A minibinder for an HxlR family transcriptional regulator

Our starting design is a helical minibinder of 83 residues, modelled against an HxlR family transcriptional regulator from Alphaproteobacteria.

Target sequence: MNVTNKTLLPECEVDLLLRKLMSKWTAHILWILLMHGEQRFGYLRKQLVYVSPKVLTDRLRMLEDEGYVVRTFVAQVPPKVSYRLSDRGAEIAKIVHQLVELAAELPDISRS

Starting binder: SSSEFKRILRELIPIIKNKNLSPRERAEEVLRILKEYARDGNPIVRFLARLLERVIESDDEEAAEKLLKLLLRLFEILIEEAN

In silico complex, binder last:
């Protein structure tokens, strides 16, 4: 965030920050996994236009830590890592999707 | 698994179910509680608080009812998170 005074950093309360945390990246990851099933990191990255590897990794790690995504490692050459929704993650993905749709329908969403 | 977070969710569920309150009144009560928890917390909670603000401003009873129904399902799932 752009700040001119170090003692006044309201970043954690900024609506823009909240939009990024509940961003199309997180909702989009959940949607891709809900609709298309288990996906590799590379495929997720291609479907999430302009996402950096670090941002995608951080989002997938958060989702895994919360129990919404299961990471699968397949020992082969080369090694394969993939991600799928847990049962709980699928339920959350459906709810998040419906909440995002509701948000898109509301009158004050013109700046999305 | 913060016990404080689950305690807050347990407080919110009866509010959502309180048929003596209008959907707007229920949304306002849920919002007030969520805003205090949303500072550095779960990004889903922050998103929900903002959505509640928009629904309340719209004065759209159908949107409020739809949102409250979705929140009830979400909160029940989050409380069910296995201990």
């Amino acid at each position: 965030m752009n700040v001119t005074n170090k003692t006044l950093l309201p970043e954690c309360e900024v609506d823009l920050l909240l939009r990024k945390l509940m961003s199309k990246w997180t909702a989009h990851i959940l949607w891709i996994l809900l609709m298309h099933g288990e996906q590799r990191f590379g495929y997720l990255r291609k479907q999430l236009v302009y996402v950096s590897p670090k941002v995608l990794t951080d989002r997938l790690r958060m989702l895994e830590d919360e129990g919404y995504v299961v990471r699968t490692f397949v020992a082969q050459v080369p090694p394969k890592v993939s991600y799928r929704l847990s049962d709980r993650g699928a339920e959350i993905a459906k709810i998040v999707h419906q909440l995002v749709e509701l948000a898109a329908e509301l009158p004050d969403i013109s700046r999305s | 698994s913060s016990s404080e977070f689950k305690r807050i969710l347990r407080e919110l569920i009866p509010i959502i179910k309180n048929k003596n309150l209008s959907p707007r009144e229920r949304a306002e009560e849920v919002l007030r509680i969520l805003k205090e928890y949303a500072r550095d917390g779960n990004p889903i909670v922050r998103f929900l608080a903002r959505l509640l603000e928009r629904v309340i401003e719209s004065d759209d009873e159908e949107a409020a009812e739809k949102l409250l129904k979705l929140l009830l399902r979400l909160f029940e799932i989050l409380i069910e998170e296995a201990n």

The binder sits on the target mainly through its third and fourth helices. Its Phe47, Leu48, Leu51, Val55, Leu67, Leu70 and Leu74 cover a largely hydrophobic stretch of the target, from Ile95 to Leu106. Toward the edges, binder Pro43 meets target Leu21, binder Arg50 pairs with target Asp15, and binder Glu81 pairs with target Arg88.

Every structure and every change in binding described here comes from computation, and none has been measured. Each variant is compared with its parent, the best design up to that point.

Is p.Ile44Met + p.Arg50Ala worth making? Probably, yes: a gain in binding is predicted. Both mutations lie in the binder's third helix. Ile44 has no lasting contact with the target, whereas the longer, flexible methionine reaches target Met22. Alanine at 50 gives up the salt bridge to target Asp15, but also removes a positive charge from beside target Arg19. Added hydrophobic contact or relieved repulsion could explain the gain, and we cannot separate them. Both mutations are carried forward.

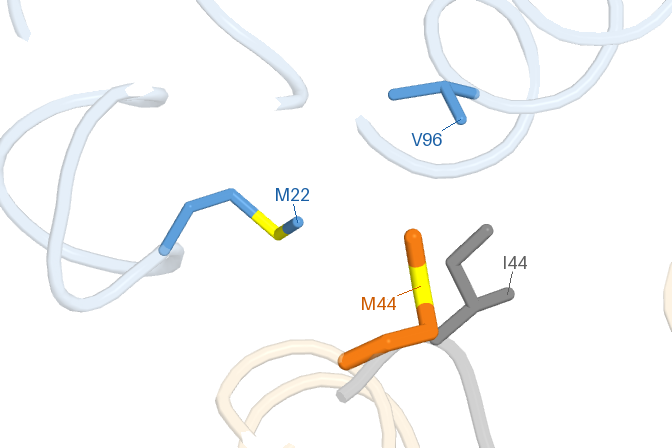
The p.Ile44Met site with target Met22 and Val96; in these close-ups the old side chain is gray, the new one orange and target residues blue. Only one of the repeated predictions is pictured each time, with dashes for its possible hydrogen bonds; only those that persist from model to model count as bonds in the text.

How does p.Glu80Ser compare with the parent? It probably matches it. This loop residue near the binder's C-terminus hydrogen-bonds to target Arg88 through its backbone, and serine does the same. A main-chain bond needs no particular side chain, which may be why the charge seems dispensable. The parent stays.

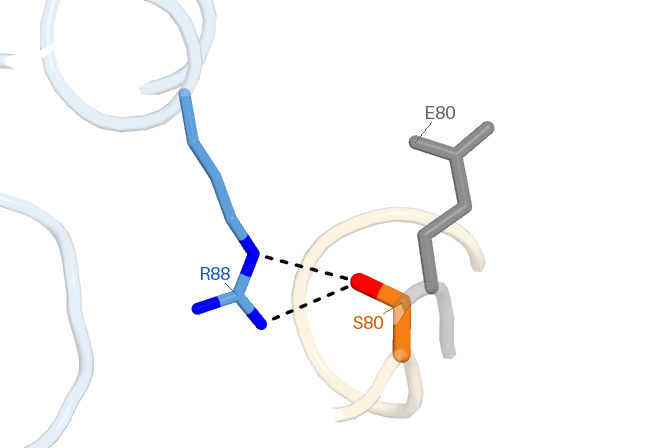
The p.Glu80Ser site with target Arg88.

Is the p.Leu78Met variant a tighter or a looser binder? Tighter, by prediction. Leucine, late in the binder's fourth helix, rests against target Ile92. Methionine makes only glancing contact there, but also brushes target Tyr68 and Arg88. An unbranched chain may fit this corner more comfortably, although such light contacts hardly explain the gain. Met78 joins the parent.

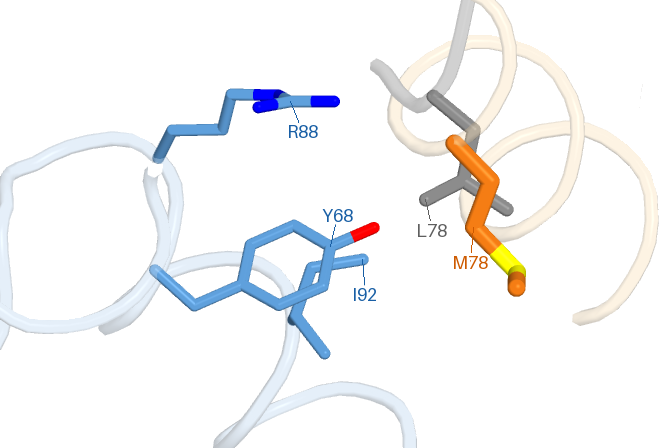
The p.Leu78Met site with target Tyr68, Arg88 and Ile92.

Does p.Val55Arg gain affinity? No, a large loss is predicted. Valine in the binder's third helix lies against target Leu106, while arginine forms a salt bridge with target Glu105. The binder also moves: its Leu51 picks up target Leu102, but its Leu67 loses that residue and its Leu74 loses target Ile92. A long, charged side chain here seems to unseat the fourth helix, at a cost the salt bridge cannot repay. We keep valine.

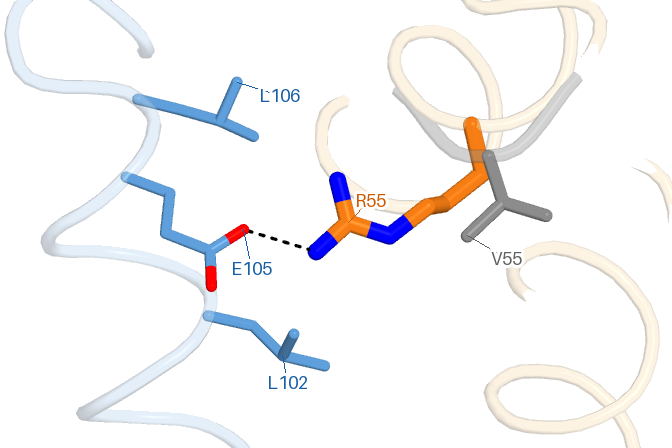
The p.Val55Arg site with target Leu102, Glu105 and Leu106.

Would p.Lys6Leu be worthwhile? Probably not; binding is predicted to fall. Lysine in the binder's first helix sits near the like charge of target Arg88, and leucine trades this for hydrophobic contact with target Val14. That sounds attractive, but the binder repositions. Its Leu74 leaves target Ile92, and its Ile77 and Glu80 lose their backbone hydrogen bonds to target Arg88. Those losses plausibly outweigh the local benefit, and Lys6 remains.

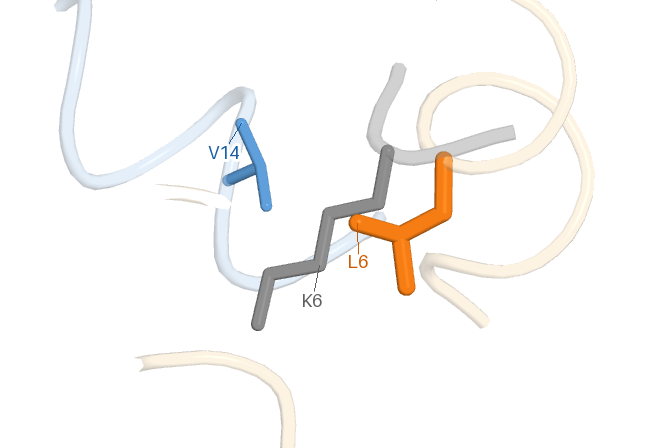
The p.Lys6Leu site with target Val14, the old binder laid onto the new pose.

How does p.Phe47Ile measure up? It probably underperforms the parent. The phenylalanine ring, on the binder's third helix, leans on target Leu99, while isoleucine finds no consistent partner. The backbone bonds from binder Ile77 and Glu80 to target Arg88 disappear too. Hydrophobicity alone appears insufficient here, perhaps because the shorter, branched side chain lacks the ring's reach. Phe47 stays.

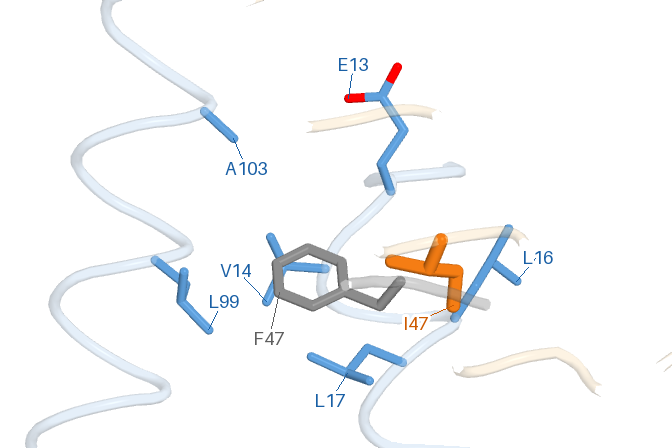
The p.Phe47Ile site with target residues including Val14, Leu17, Leu99 and Ala103.

Does p.Ala63Leu + p.Leu71Gln bind more tightly or more loosely? More loosely, in the model. Both positions belong to the binder's fourth helix. Ala63 only grazes target Leu102 and Leu106, and leucine makes fuller contact with Leu102. Meanwhile, glutamine at 71 loses the old leucine's faint contact with target Leu99. A polar group may be unwelcome beside this hydrophobic surface, or Leu63 may crowd it; the pair cannot tell us which. Neither is kept.

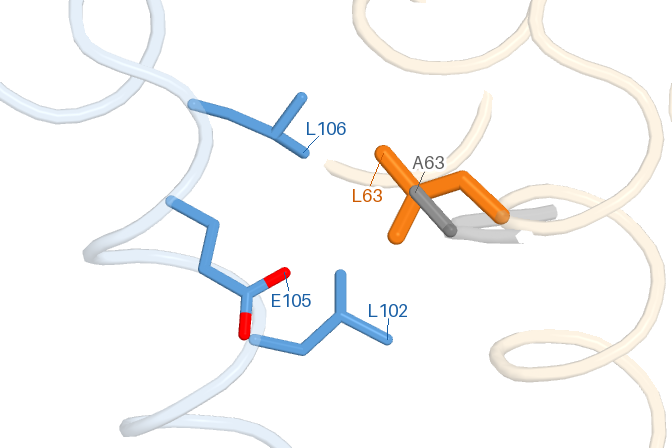
The p.Ala63Leu site with target Leu102, Glu105 and Leu106.

Is p.Val30Thr + p.Gly41Ser an affinity gain? No, predicted affinity is about unchanged. Position 30 is in the binder's second helix and position 41 in the following loop, and neither holds on to the target before or after. Binder Glu57 gains contact with target Ile109, to no evident benefit. These small polar replacements seem tolerated together, and the parent stands.

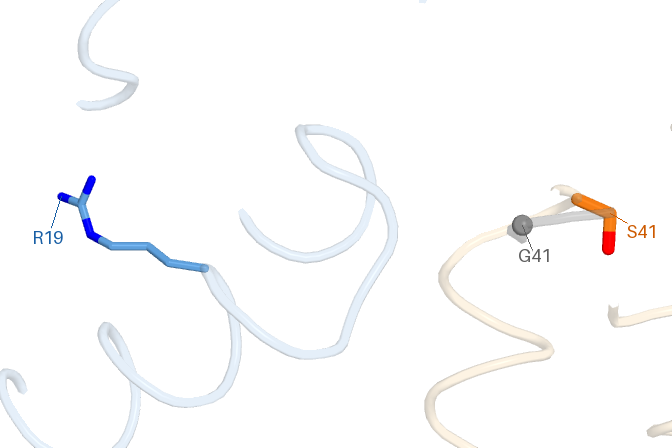
The p.Gly41Ser site with target Arg19.

What about p.Pro43Glu + p.Phe47Lys: is it worth it? Probably not, as weaker binding is predicted. At the start of the binder's third helix, proline skims target Ser23, and glutamate instead skims target Arg19. Lysine at 47 abandons target Leu99, lies against target Lys20 and Leu21, and hydrogen-bonds to the backbone of Lys20. Since isoleucine also fares worse at 47, losing the ring is a reasonable suspect, though this variant does not isolate it. The parent is unchanged.

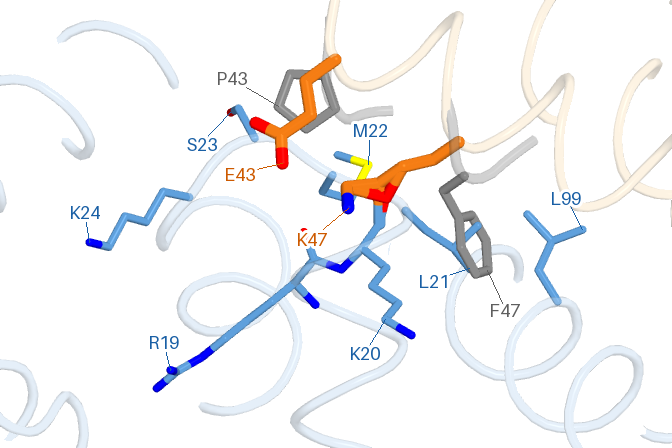
The p.Pro43Glu + p.Phe47Lys sites with target Arg19 through Lys24 and Leu99.

Where does p.Leu70Ile stand against the parent? Probably below it. Leucine, in the middle of the binder's fourth helix, spans target Ile95, Gln98 and Leu99. Isoleucine keeps Gln98 and Leu99 but misses Ile95. The binder settles differently, separating its Leu74 from target Ile92 and breaking the backbone bond from its Glu80 to target Arg88. These side chains are isomers, so shape likely matters: isoleucine branches closer to the backbone. We retain leucine.

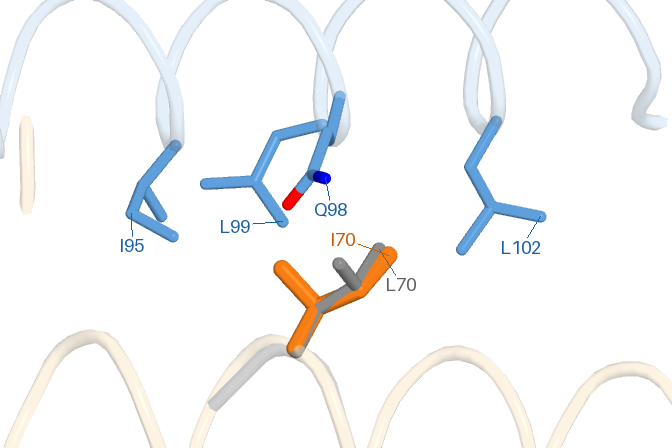
The p.Leu70Ile site with target Ile95, Gln98, Leu99 and Leu102, the old binder laid onto the new pose.

Is p.Leu71Ile, next door, tighter or looser? Neither; its predicted affinity is about that of the parent. The slight contact with target Leu99 vanishes and the binder moves. Its Leu74 loses target Ile92, and its Ile77 and Glu80 lose their bonds to target Arg88, but its Phe5 now meets target Val14, Asp15 and Leu18. The gains may offset the losses. With no net advantage, Leu71 stays.

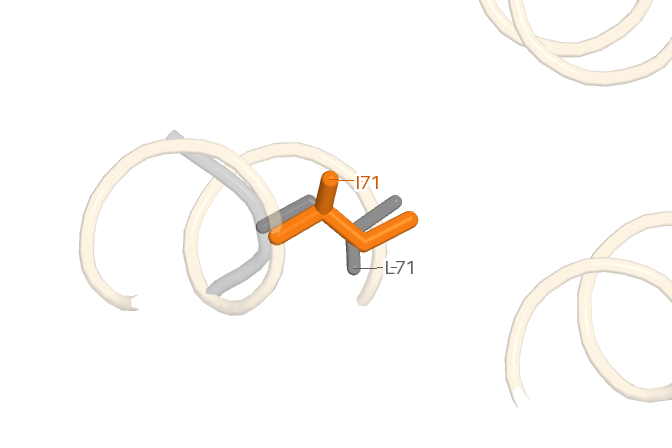
The p.Leu71Ile site, the old binder laid onto the new pose, with no target residue near enough to draw.

Does p.Gly41Ala raise affinity? No, essentially no change is expected. Neither glycine nor alanine in this binder loop engages the target consistently. Together with the earlier serine, this suggests that the position accepts small side chains without profiting from them. Glycine remains.

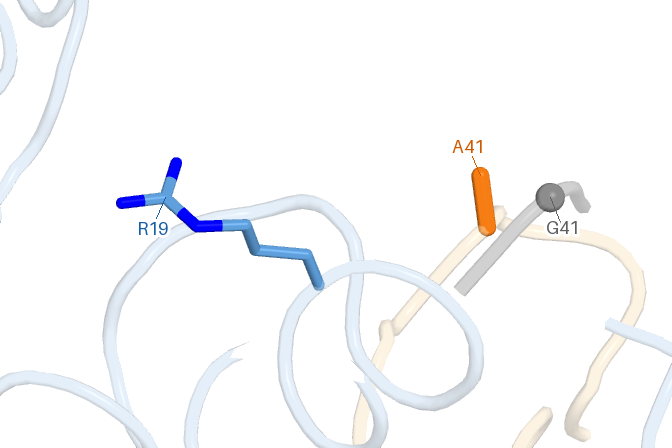
The p.Gly41Ala site with target Arg19.

Is there something to gain from p.Leu70Asn? Probably not; the model predicts a fall in binding. Asparagine branches much as leucine does, but it is polar. It keeps only target Leu99, letting go of Ile95 and Gln98. Both replacements at binder position 70 thus lose target Ile95, suggesting that the site needs leucine's shape and hydrophobicity together. Leu70 stays.

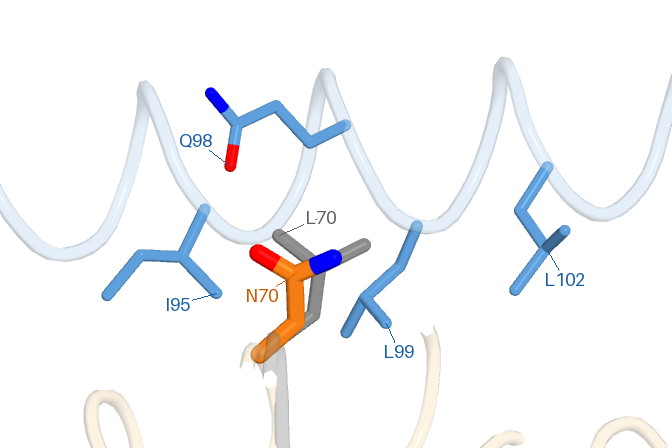
The p.Leu70Asn site with target Ile95, Gln98, Leu99 and Leu102.

How does p.Met44Val fare against the parent? It probably binds less well. In the current parent's model, binder Met44 has no persistent target contact, and valine has none either. Binder Glu57 gains target Ile109, so the contacts do not explain the decline. Valine's weaker preference for helices could matter near the start of the third helix, but that is conjecture. We keep methionine.

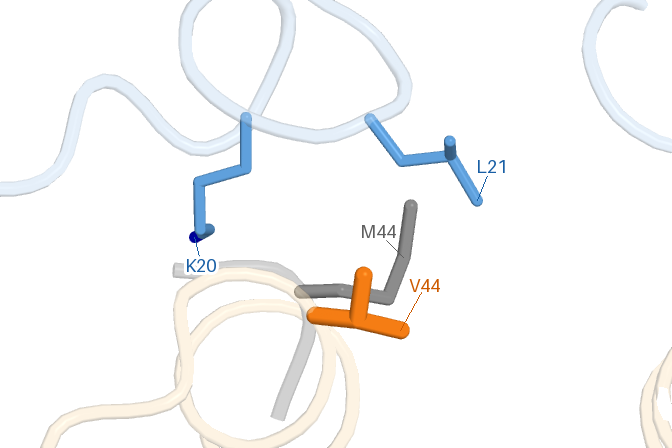
The p.Met44Val site with target Lys20 and Leu21, the old binder laid onto the new pose.

Does p.Lys66Glu tighten or loosen binding? It is predicted to loosen it. Lysine on the binder's fourth helix forms a salt bridge with target Glu105. Glutamate cannot, and merely brushes target Leu102. The likely cost is the lost pairing, perhaps compounded by a negative charge near an acidic residue. Lys66 is retained.

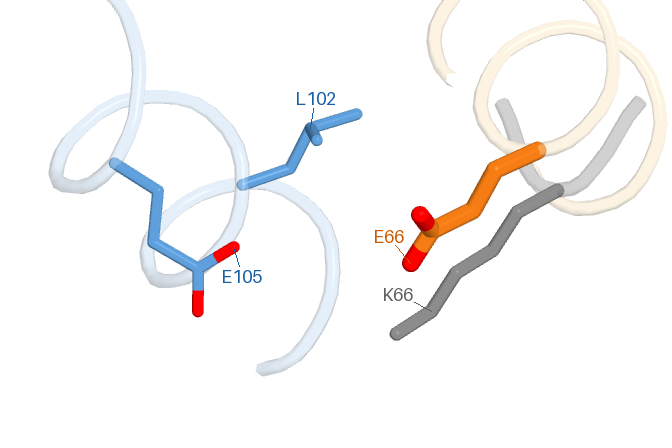
The p.Lys66Glu site with target Leu102 and Glu105.

Is p.Pro43Glu on its own a gain-of-affinity mutation? Yes, predicted affinity improves. Where proline only skims target Ser23, glutamate nestles against target Lys24, Trp25 and Arg59. It hydrogen-bonds to the backbone of Trp25 and Thr26 and to the Thr26 side chain, and forms a salt bridge with Arg59. A carboxylate suits such a cluster of hydrogen-bond donors and positive charge.

Elsewhere, binder Ser2 gains a hydrogen bond to target Glu66, binder Met44 reaches target Ala27, and binder Phe47 reaches target Leu18, while binder Arg54 and Val55 release target Leu106. The earlier loss with p.Pro43Glu + p.Phe47Lys now points to the lysine, in whose company glutamate does not form this network. Glu43 is carried forward.

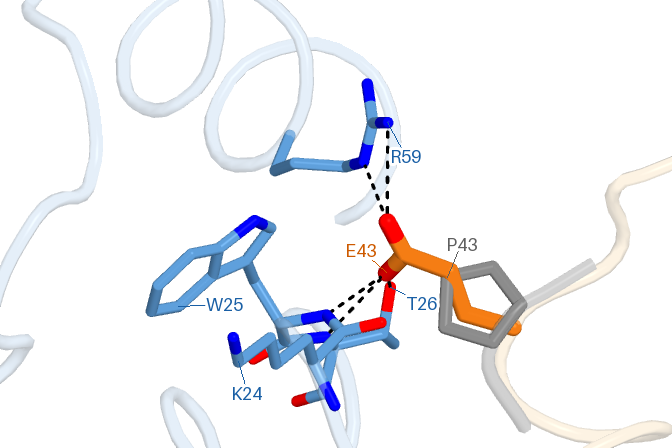
The p.Pro43Glu site with target Lys24, Trp25, Thr26 and Arg59.

The best design overall is therefore p.Pro43Glu + p.Ile44Met + p.Arg50Ala + p.Leu78Met. It is predicted to bind far better than the starting design, and its interface is modelled with confidence.

Final binder: SSSEFKRILRELIPIIKNKNLSPRERAEEVLRILKEYARDGNEMVRFLAALLERVIESDDEEAAEKLLKLLLRLFEIMIEEAN

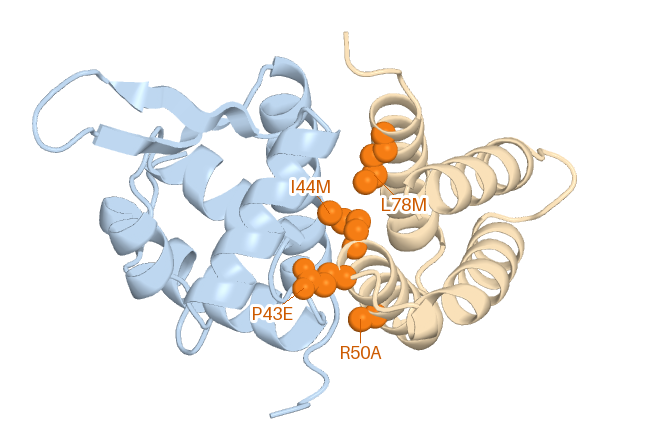
The whole final complex, with the target pale blue, the binder pale orange and side chains that differ from the start as orange spheres.

So what does this target want from a binder? On the binder's third helix, the predictions favor glutamate at 43, facing target Trp25, Thr26 and Arg59. They favor phenylalanine at 47, which ends up among target Leu18, Leu21, Met22, Ala27 and Val96, with binder Leu51 covering target Leu21 and Leu99. Methionine is preferred to valine at 44, while Ala50 is supported only in combination with Met44.

On the fourth helix, they favor a positive charge at 66 opposite target Glu105, leucine at 70 across target Ile95, Gln98 and Leu99, and methionine at 78 beside target Ile92. Binder Leu67 and Leu74 complete this hydrophobic face, and the backbone at 77 and 80 holds target Arg88. The small replacements tried at binder positions 30, 41 and 80 make little predicted difference.

The predictions argue most strongly against arginine at binder position 55, and also against leucine at 6, an acid at 66, and giving up Phe47 or Leu70. They favor a new salt bridge or hydrophobic contact only when it costs less elsewhere on the interface than it gains.